Student: Which surface of the type VI secretion system-associated protein TagF, from Sphingomonas, does this 67-residue minibinder cover?

The target sequence is: MVVPLPGNAVNMVQLFGKLPTHGDFLARGLSPAERDALDGWMSAGLSDVRGKLGAEFEDLYDRAPPWRFVTRAGALMNAGVMIPSIDSAGRRFPFYLAGLGLAPAQALDAAAQCEALLYRAFEEAWTVDRLAGEAGSIVPQPGETVHMEAVWWTAGGEDFPPVQLSGERPSGLFQTLLSARQEKA

The starting binder is: MSKKLSKKVKEQLKFYKKYMKQNDKFVKLMVAAQRIFDKIANGEEVTEEDLKEYKEALEDYEKALKE

Co-folded model of the target and the binder:
């Protein structure tokens, strides 16, 4: 029997992207290779969508829903959230927040708590270091288990359909902004 | 943070808080669907309770989309 005791906090956090309280790209808890992989994935996806949407990009980006994810890491899981974000100069780039090394039963709740925490950070204008500390203190509650190796999802919104994508860094994630453009009629 | 940027952030938060409720419902639907799919793939029996959970999760999610 290896059920973790109540009160196990996340402790290990990764974050990457832009926050309204800072003027530069932010990264915590990432190796250089991991940072480059996230940066490359996000930058390529956004560059592609900007080119395709042109003048519509900023409005659709600002209304885009959040994404949650879980990824298997051996016997454990990583889980988190990515949302449309913006820096202190108004430059748009997403923000990625993840808890690492989670029990499989905790991954879904950890992603939900990451999302709620990130909204508090936006609302209260937190620094990145405060956000990282608060994320490490999340105590995910046990619940249902996801058996997929890696999945991202959004429940969508009024202008955006729900989407579920397989993979750790799915290439189609950012292209979902194009779906909202098609819903006008 | 400038006054204009702060207003932009506040507008985004209204959307994000609405989407969070929808995502919580979608997760329950995703898990219910996964259970059914895994049982079929493994040759296990899909029960009436499995189907009920899926249907209820779908209804909850669809209701949340309208709010």
């Amino acid at each position: 029997m290896v059920v973790p005791l109540p009160g196990n906090a996340v402790n290990m956090v990764q974050l990457f992207g832009k926050l309204p309280t800072h003027g530069d790209f932010l990264a915590r808890g990432l190796s250089p290779a991991e940072r480059d992989a996230l940066d490359g994935w996000m930058s390529a996806g956004l560059s592609d969508v900007r080119g395709k949407l042109g003048a519509e990009f900023e409005d659709l980006y600002d209304r885009a829903p959040p994404w949650r994810f879980v990824t298997r890491a051996g016997a454990l899981m990583n889980a988190g959230v990515m949302i449309p974000s913006i820096d202190s100069a108004g430059r748009r780039f997403p923000f990625y927040l993840a808890g690492l090394g989670l029990a499989p039963a905790q991954a879904l709740d950890a992603a939900a708590q990451c999302e709620a925490l990130l909204y508090r950070a936006f609302e209260e204008a937190w620094t990145v270091d405060r956000l990282a500390g608060e994320a490490g203190s999340i105590v995910p509650q046990p619940g249902e288990t996801v058996h997929m190796e890696a999945v991202w999802w959004t429940a969508g919104g009024e202008d955006f359909p729900p989407v579920q994508l397989s993979g750790e860094r799915p290439s189609g994630l950012f292209q979902t902004l194009l779906s909202a453009r098609q819903e006008k009629a | 943070m400038s006054k204009k940027l702060s207003k932009k952030v506040k507008e985004q938060l209204k959307f994000y808080k609405k989407y969070m409720k929808q995502n919580d419902k979608f997760v329950k639907l995703m898990v219910a669907a996964q259970r059914i799919f895994d049982k079929i793939a493994n040759g296990e029996e899909v029960t009436e309770e499995d189907l009920k959970e899926y249907k209820e999760a779908l209804e909850d999610y669809e209701k949340a989309l309208k709010e």

Tutor: It covers a long stretch of helices, strands and loops, where aromatic side chains and prolines lie among charged residues. The binder's first helix makes most of the contacts. All structures and binding outcomes here are computed, not measured.

Student: The starting design is our baseline until a substitution betters it. What does Tyr16Met do in the binder's first helix?

Tutor: The tyrosine rests against target Ile83, Pro84, Tyr119 and Phe122, and hydrogen-bonds to the Pro84 backbone. Predicted binding is unchanged, so the baseline stays. Methionine keeps those neighbours except target Pro84 and makes a backbone hydrogen bond to target Tyr119. Binder Gln12 takes over the bond to Pro84, which may offset the loss.

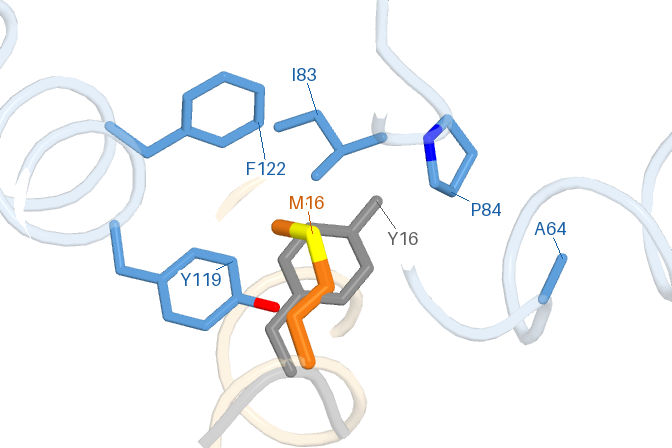
Tyr16Met, with the old side chain gray, the new one orange, and target residues including Ile83, Pro84, Tyr119 and Phe122 blue. Dashes in these pictures mark polar contacts in a single prediction; only those that persist from model to model count as bonds in the text.

Student: What about Lys63Glu, in the second helix?

Tutor: The lysine has no lasting contact with the target. Reversing its charge leaves predicted binding unchanged. Glutamate finds no partner either, and a salt bridge between binder Lys18 and target Glu158 disappears at no apparent cost.

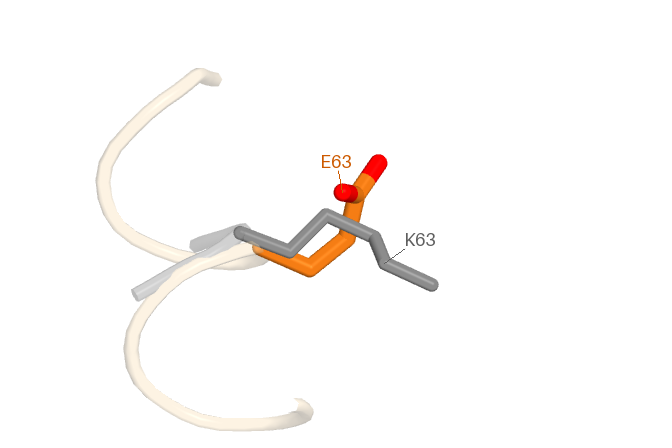
Lys63Glu, with no target residue near enough to show.

Student: Back on the first helix, how does Met30Ile fare?

Tutor: Methionine lies against the target's strand residues Trp153 and Gln164. Predicted binding is reduced, so methionine stays. Isoleucine touches the same pair, while binder Arg35 loses its salt bridge to target Glu144. A stiffer, branched side chain may fit less well, but the contacts do not settle the cause.

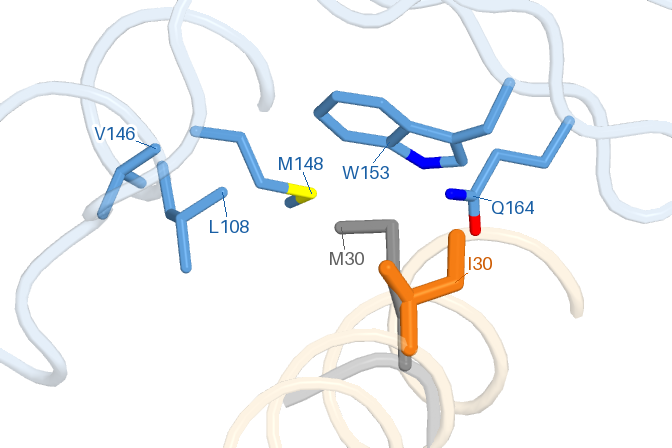
Met30Ile beside target Leu108, Trp153 and Gln164.

Student: And Val9Ile?

Tutor: Valine, early in that helix, touches target Pro20 and Phe122. The trial leaves predicted binding unchanged. Isoleucine meets the same two rings, so its extra carbon seems to add little.

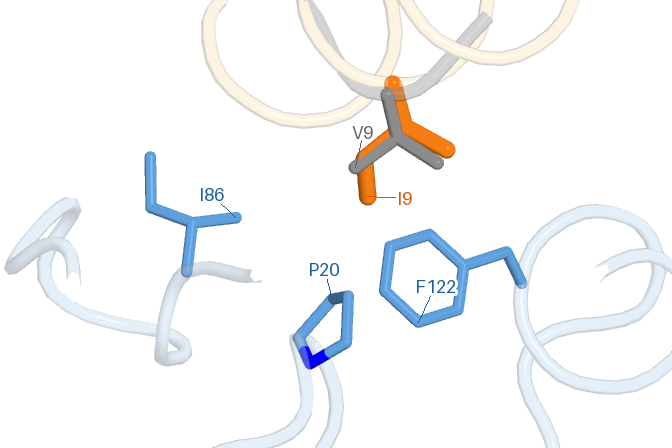
Val9Ile with target Pro20, Ile86 and Phe122.

Student: What happens with Lys17Thr?

Tutor: This first-helix lysine forms a salt bridge with target Glu123. Predicted binding is improved, and the variant becomes the baseline. Threonine has no persistent target contact. Binder Lys8 now reaches target Asp62, while binder Met1 and Val9 leave target Pro20 and binder Leu5 leaves target Ser88. These changes do not readily explain the gain, though exposed salt bridges often contribute little because water competes for both charges.

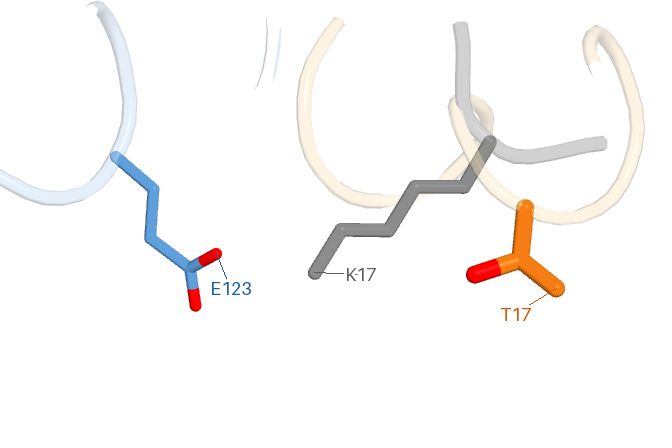
Lys17Thr near target Glu123.

Student: How about Asn23Met?

Tutor: In the baseline, this asparagine sits midway along the first helix against target Arg68 and Ala155. With methionine, predicted binding is improved, and the substitution is carried forward. It keeps both contacts and adds target Pro66, Trp67, Trp153 and Thr154. Binder Phe26 also gains target Thr154, while binder Met30 loses target Gln164. A long, flexible, nonpolar side chain probably fills this space along the target's strands better than a short amide.

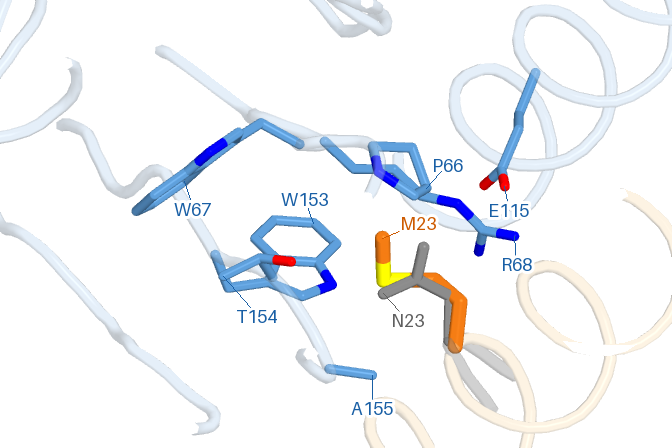
Asn23Met among target Pro66, Trp67, Arg68, Trp153, Thr154 and Ala155.

Student: What does Leu13Pro do?

Tutor: The leucine now touches only target Glu123. Predicted binding is unchanged, and the baseline keeps leucine. Proline makes the same contact. It usually disrupts a helix, since it lacks a backbone amide hydrogen, and the contacts do not explain why it is tolerated here.

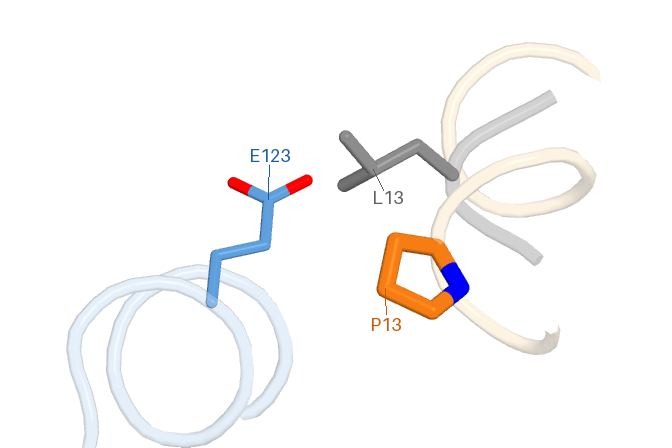
Leu13Pro next to target Glu123.

Student: What about Met23Val?

Tutor: Methionine spans target Pro66 to Arg68 and Trp153 to Ala155. Predicted binding is greatly reduced. Valine reaches only target Arg68 and Ala155, and new contacts from binder Leu5, Val9 and Leu13 do not compensate. Both valine and asparagine fall short of methionine, which suggests that this site needs reach, and that being nonpolar is not enough.

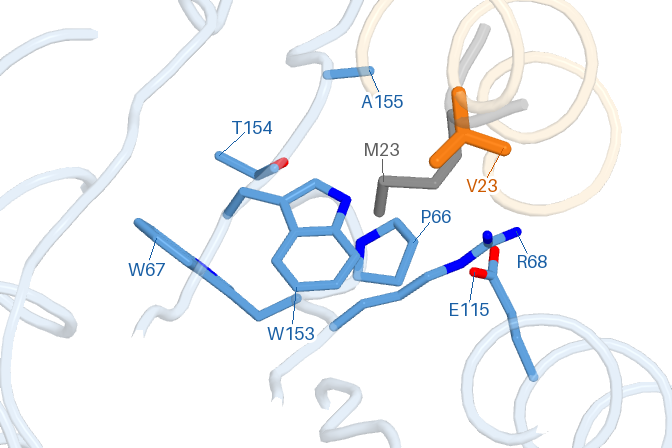
Met23Val among target Pro66, Trp67, Arg68, Trp153, Thr154 and Ala155.

Student: And Asp24Gln, one position along?

Tutor: Aspartate makes a salt bridge with target Arg68. Here predicted binding is unchanged, so aspartate stays. Glutamine holds no regular contact, and binder Met23 loses target Trp67 and Thr154, while binder Leu5 and Val9 gain target Ile86 and Phe122, respectively. The salt bridge appears dispensable.

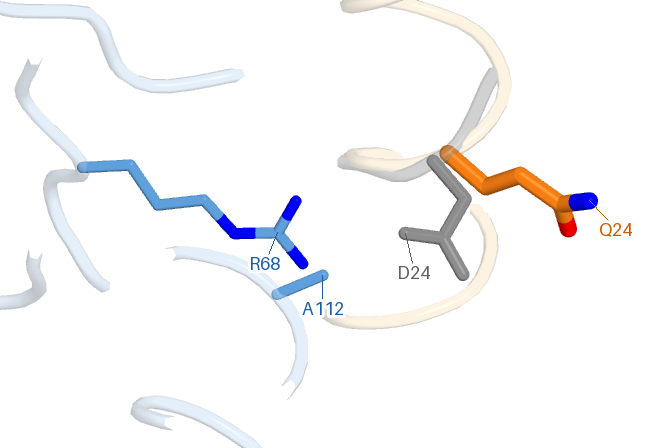
Asp24Gln with target Arg68 and Ala112.

Student: How does Met20Trp fare?

Tutor: This methionine lies against a target helix, at Glu115, Ala116 and Tyr119. The substitution reduces predicted binding. Tryptophan touches the same residues, and the binder's N-terminal end gains contacts, but binder Phe26 loses target Thr154. The rigid ring may fit this helix less comfortably than a flexible chain.

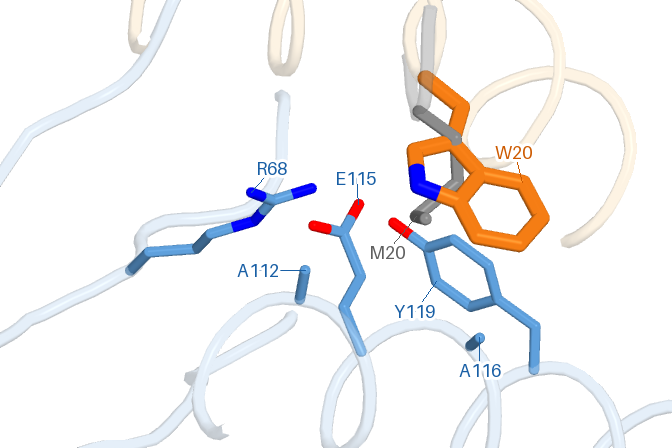
Met20Trp beside target Glu115, Ala116 and Tyr119.

Student: What comes of Phe26Lys?

Tutor: The phenylalanine projects from the first helix onto target Trp153, Thr154, Ala155 and Pro162. Predicted binding is sharply reduced. The variant cannot be placed reliably on the target, so its contacts are unknown. A charged chain is probably a poor replacement for a ring on this largely nonpolar patch.

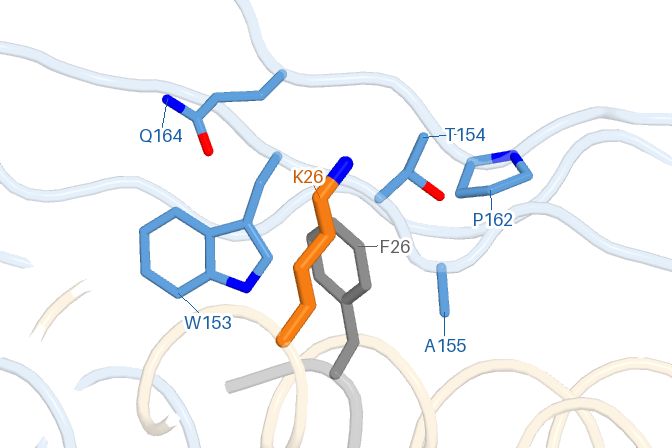
Phe26Lys with target Trp153, Thr154, Ala155 and Pro162.

Student: What about Asp24Trp?

Tutor: The baseline's aspartate still pairs with target Arg68. With tryptophan, predicted binding is greatly reduced, and no trustworthy arrangement of the complex emerges. Glutamine gives up the same salt bridge harmlessly, so the ring's bulk or nonpolar character is the likelier problem.

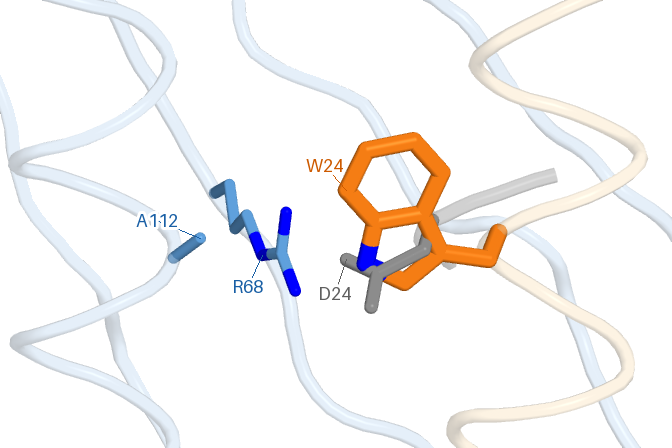
Asp24Trp laid onto the baseline's pose, near target Arg68 and Ala112.

Student: And Asp24Phe?

Tutor: It replaces the same partner of target Arg68. Predicted binding is again greatly reduced, with the binder's placement uncertain. Together, the two aromatic variants suggest that this position suits a modest polar side chain.

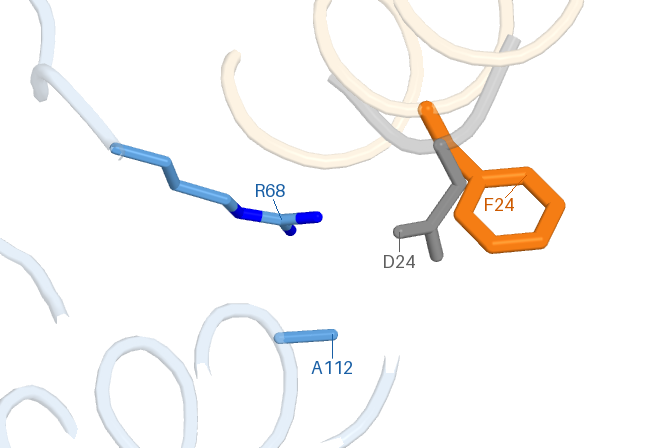
Asp24Phe laid onto the baseline's pose, near target Arg68 and Ala112.

Student: What does Phe26Arg do?

Tutor: The ring covers the patch around target Trp153 and Pro162. This trial gives a large reduction in predicted binding. Arginine settles on no target residue, the binder shifts, and binder Tyr61 in the second helix loses target Ala155 and Pro162. As with lysine, this suggests that the nonpolar ring anchors the binder.

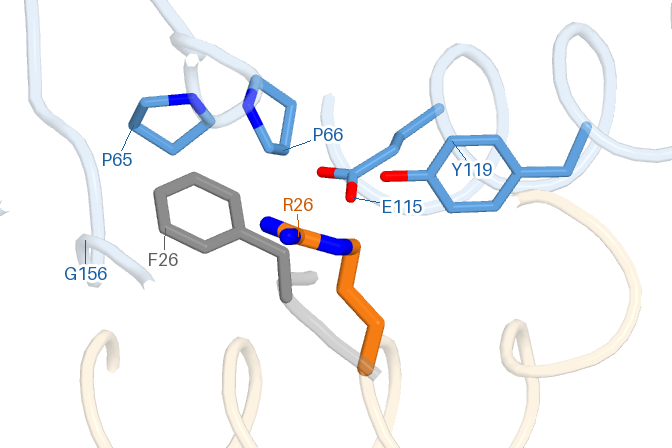
Phe26Arg with the old binder laid onto the new pose, showing target Pro65, Pro66, Glu115, Tyr119 and Gly156.

Student: How about Tyr19Trp?

Tutor: This first-helix tyrosine leans on target Pro65 and Pro66 and hydrogen-bonds to the backbone of target Arg63. Predicted binding is improved, making this variant the baseline. Tryptophan gives up that bond, keeps both prolines and adds target Ala64 and Tyr119. Binder Lys8 gains contact with target Tyr61 and Pro84, including a hydrogen bond to the latter's backbone, while binder Phe26 loses target Thr154. The broader ring probably helps by bridging the target's prolines and its neighbouring helix.

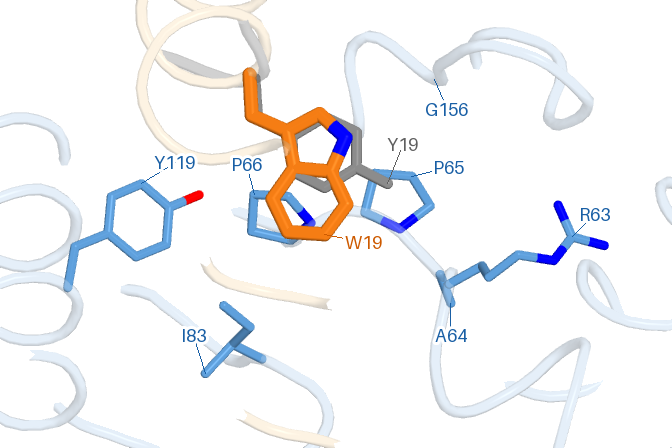
Tyr19Trp among target Arg63, Ala64, Pro65, Pro66 and Tyr119.

Student: What happens with Met1Leu?

Tutor: The methionine, in the binder's opening loop, has no stable target contact in this baseline. Predicted binding is unchanged. Leucine has none either, so this position seems to matter little.

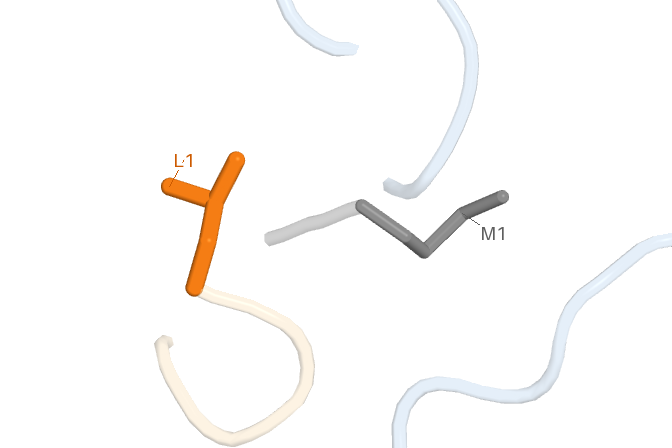
Met1Leu with the old binder laid onto the new pose and no target residue close enough to show.

Student: And Lys8Arg?

Tutor: Early in the first helix, lysine touches target Tyr61, Asp62, Pro84, Ser85 and Ile86, and bonds to the Pro84 backbone. Arginine leaves predicted binding unchanged, so lysine stays. It keeps those contacts except target Tyr61 and forms a salt bridge with target Asp62, but lies near the positive charge of target Arg92. The gains and losses may cancel.

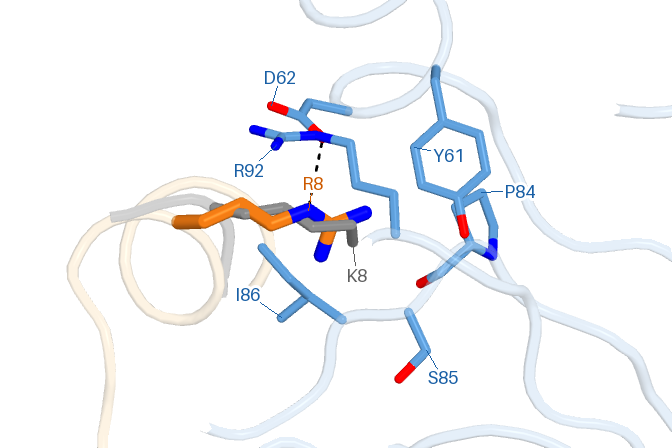
Lys8Arg among target Tyr61, Asp62, Pro84, Ser85, Ile86 and Arg92.

Student: What about Met20Asp?

Tutor: Methionine still covers target Glu115, Ala116 and Tyr119. Predicted binding is greatly reduced. Aspartate trades that packing for a salt bridge with target Arg68, and binder Met30 regains target Gln164. The charge pair apparently cannot repay the lost packing, and nearby target Glu115 may repel the acid. Given the tryptophan result too, the site seems to favor a flexible nonpolar chain of medium size.

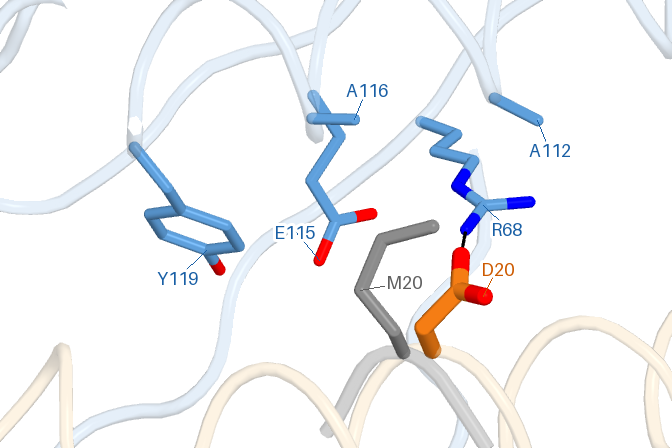
Met20Asp beside target Arg68, Glu115, Ala116 and Tyr119.

Student: Which design is best overall?

Tutor: The one carrying Lys17Thr/Tyr19Trp/Asn23Met. Its predicted binding is greatly improved over the start, and its interface is modelled with confidence.

Its sequence is: MSKKLSKKVKEQLKFYTKWMKQMDKFVKLMVAAQRIFDKIANGEEVTEEDLKEYKEALEDYEKALKE

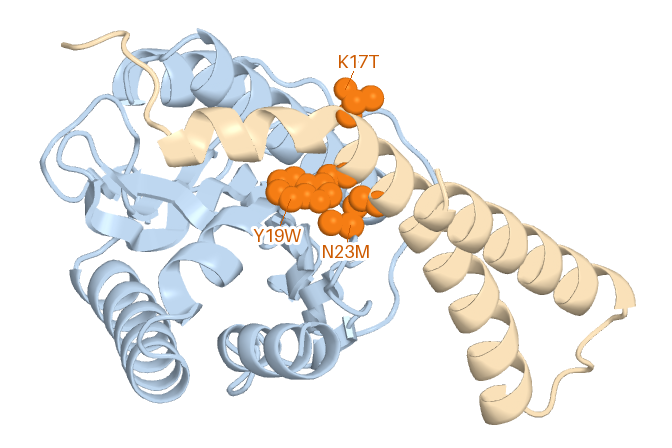
The whole final complex, with the target pale blue, the binder pale orange and the Lys17Thr/Tyr19Trp/Asn23Met side chains as orange spheres.

Student: So what does this target want from a binder?

Tutor: The predictions favor a nonpolar helical face with each side chain sized to its site. Binder position 19 suits a broad aromatic ring across target Pro65, Pro66 and Tyr119. Positions 20 and 23 suit flexible methionines, one against the target helix and one reaching along the strands. Position 26 suits phenylalanine against target Trp153 and Pro162. Methionine is preferred to isoleucine at 30, and threonine to lysine at 17, for less clear reasons.

Around that core, the modelled hydrogen bonds run from binder Lys8 and Gln12 to target Pro84, from binder Gln34 and Asp38 to the target's His147 loop, and from binder Tyr61 to target Ala155, though the trials do not isolate their worth.

The predictions argue against positive charge at binder position 26, aspartate or tryptophan at 20, short side chains at 23 and aromatic rings at 24. Overall, they favor well-fitted packing over added salt bridges.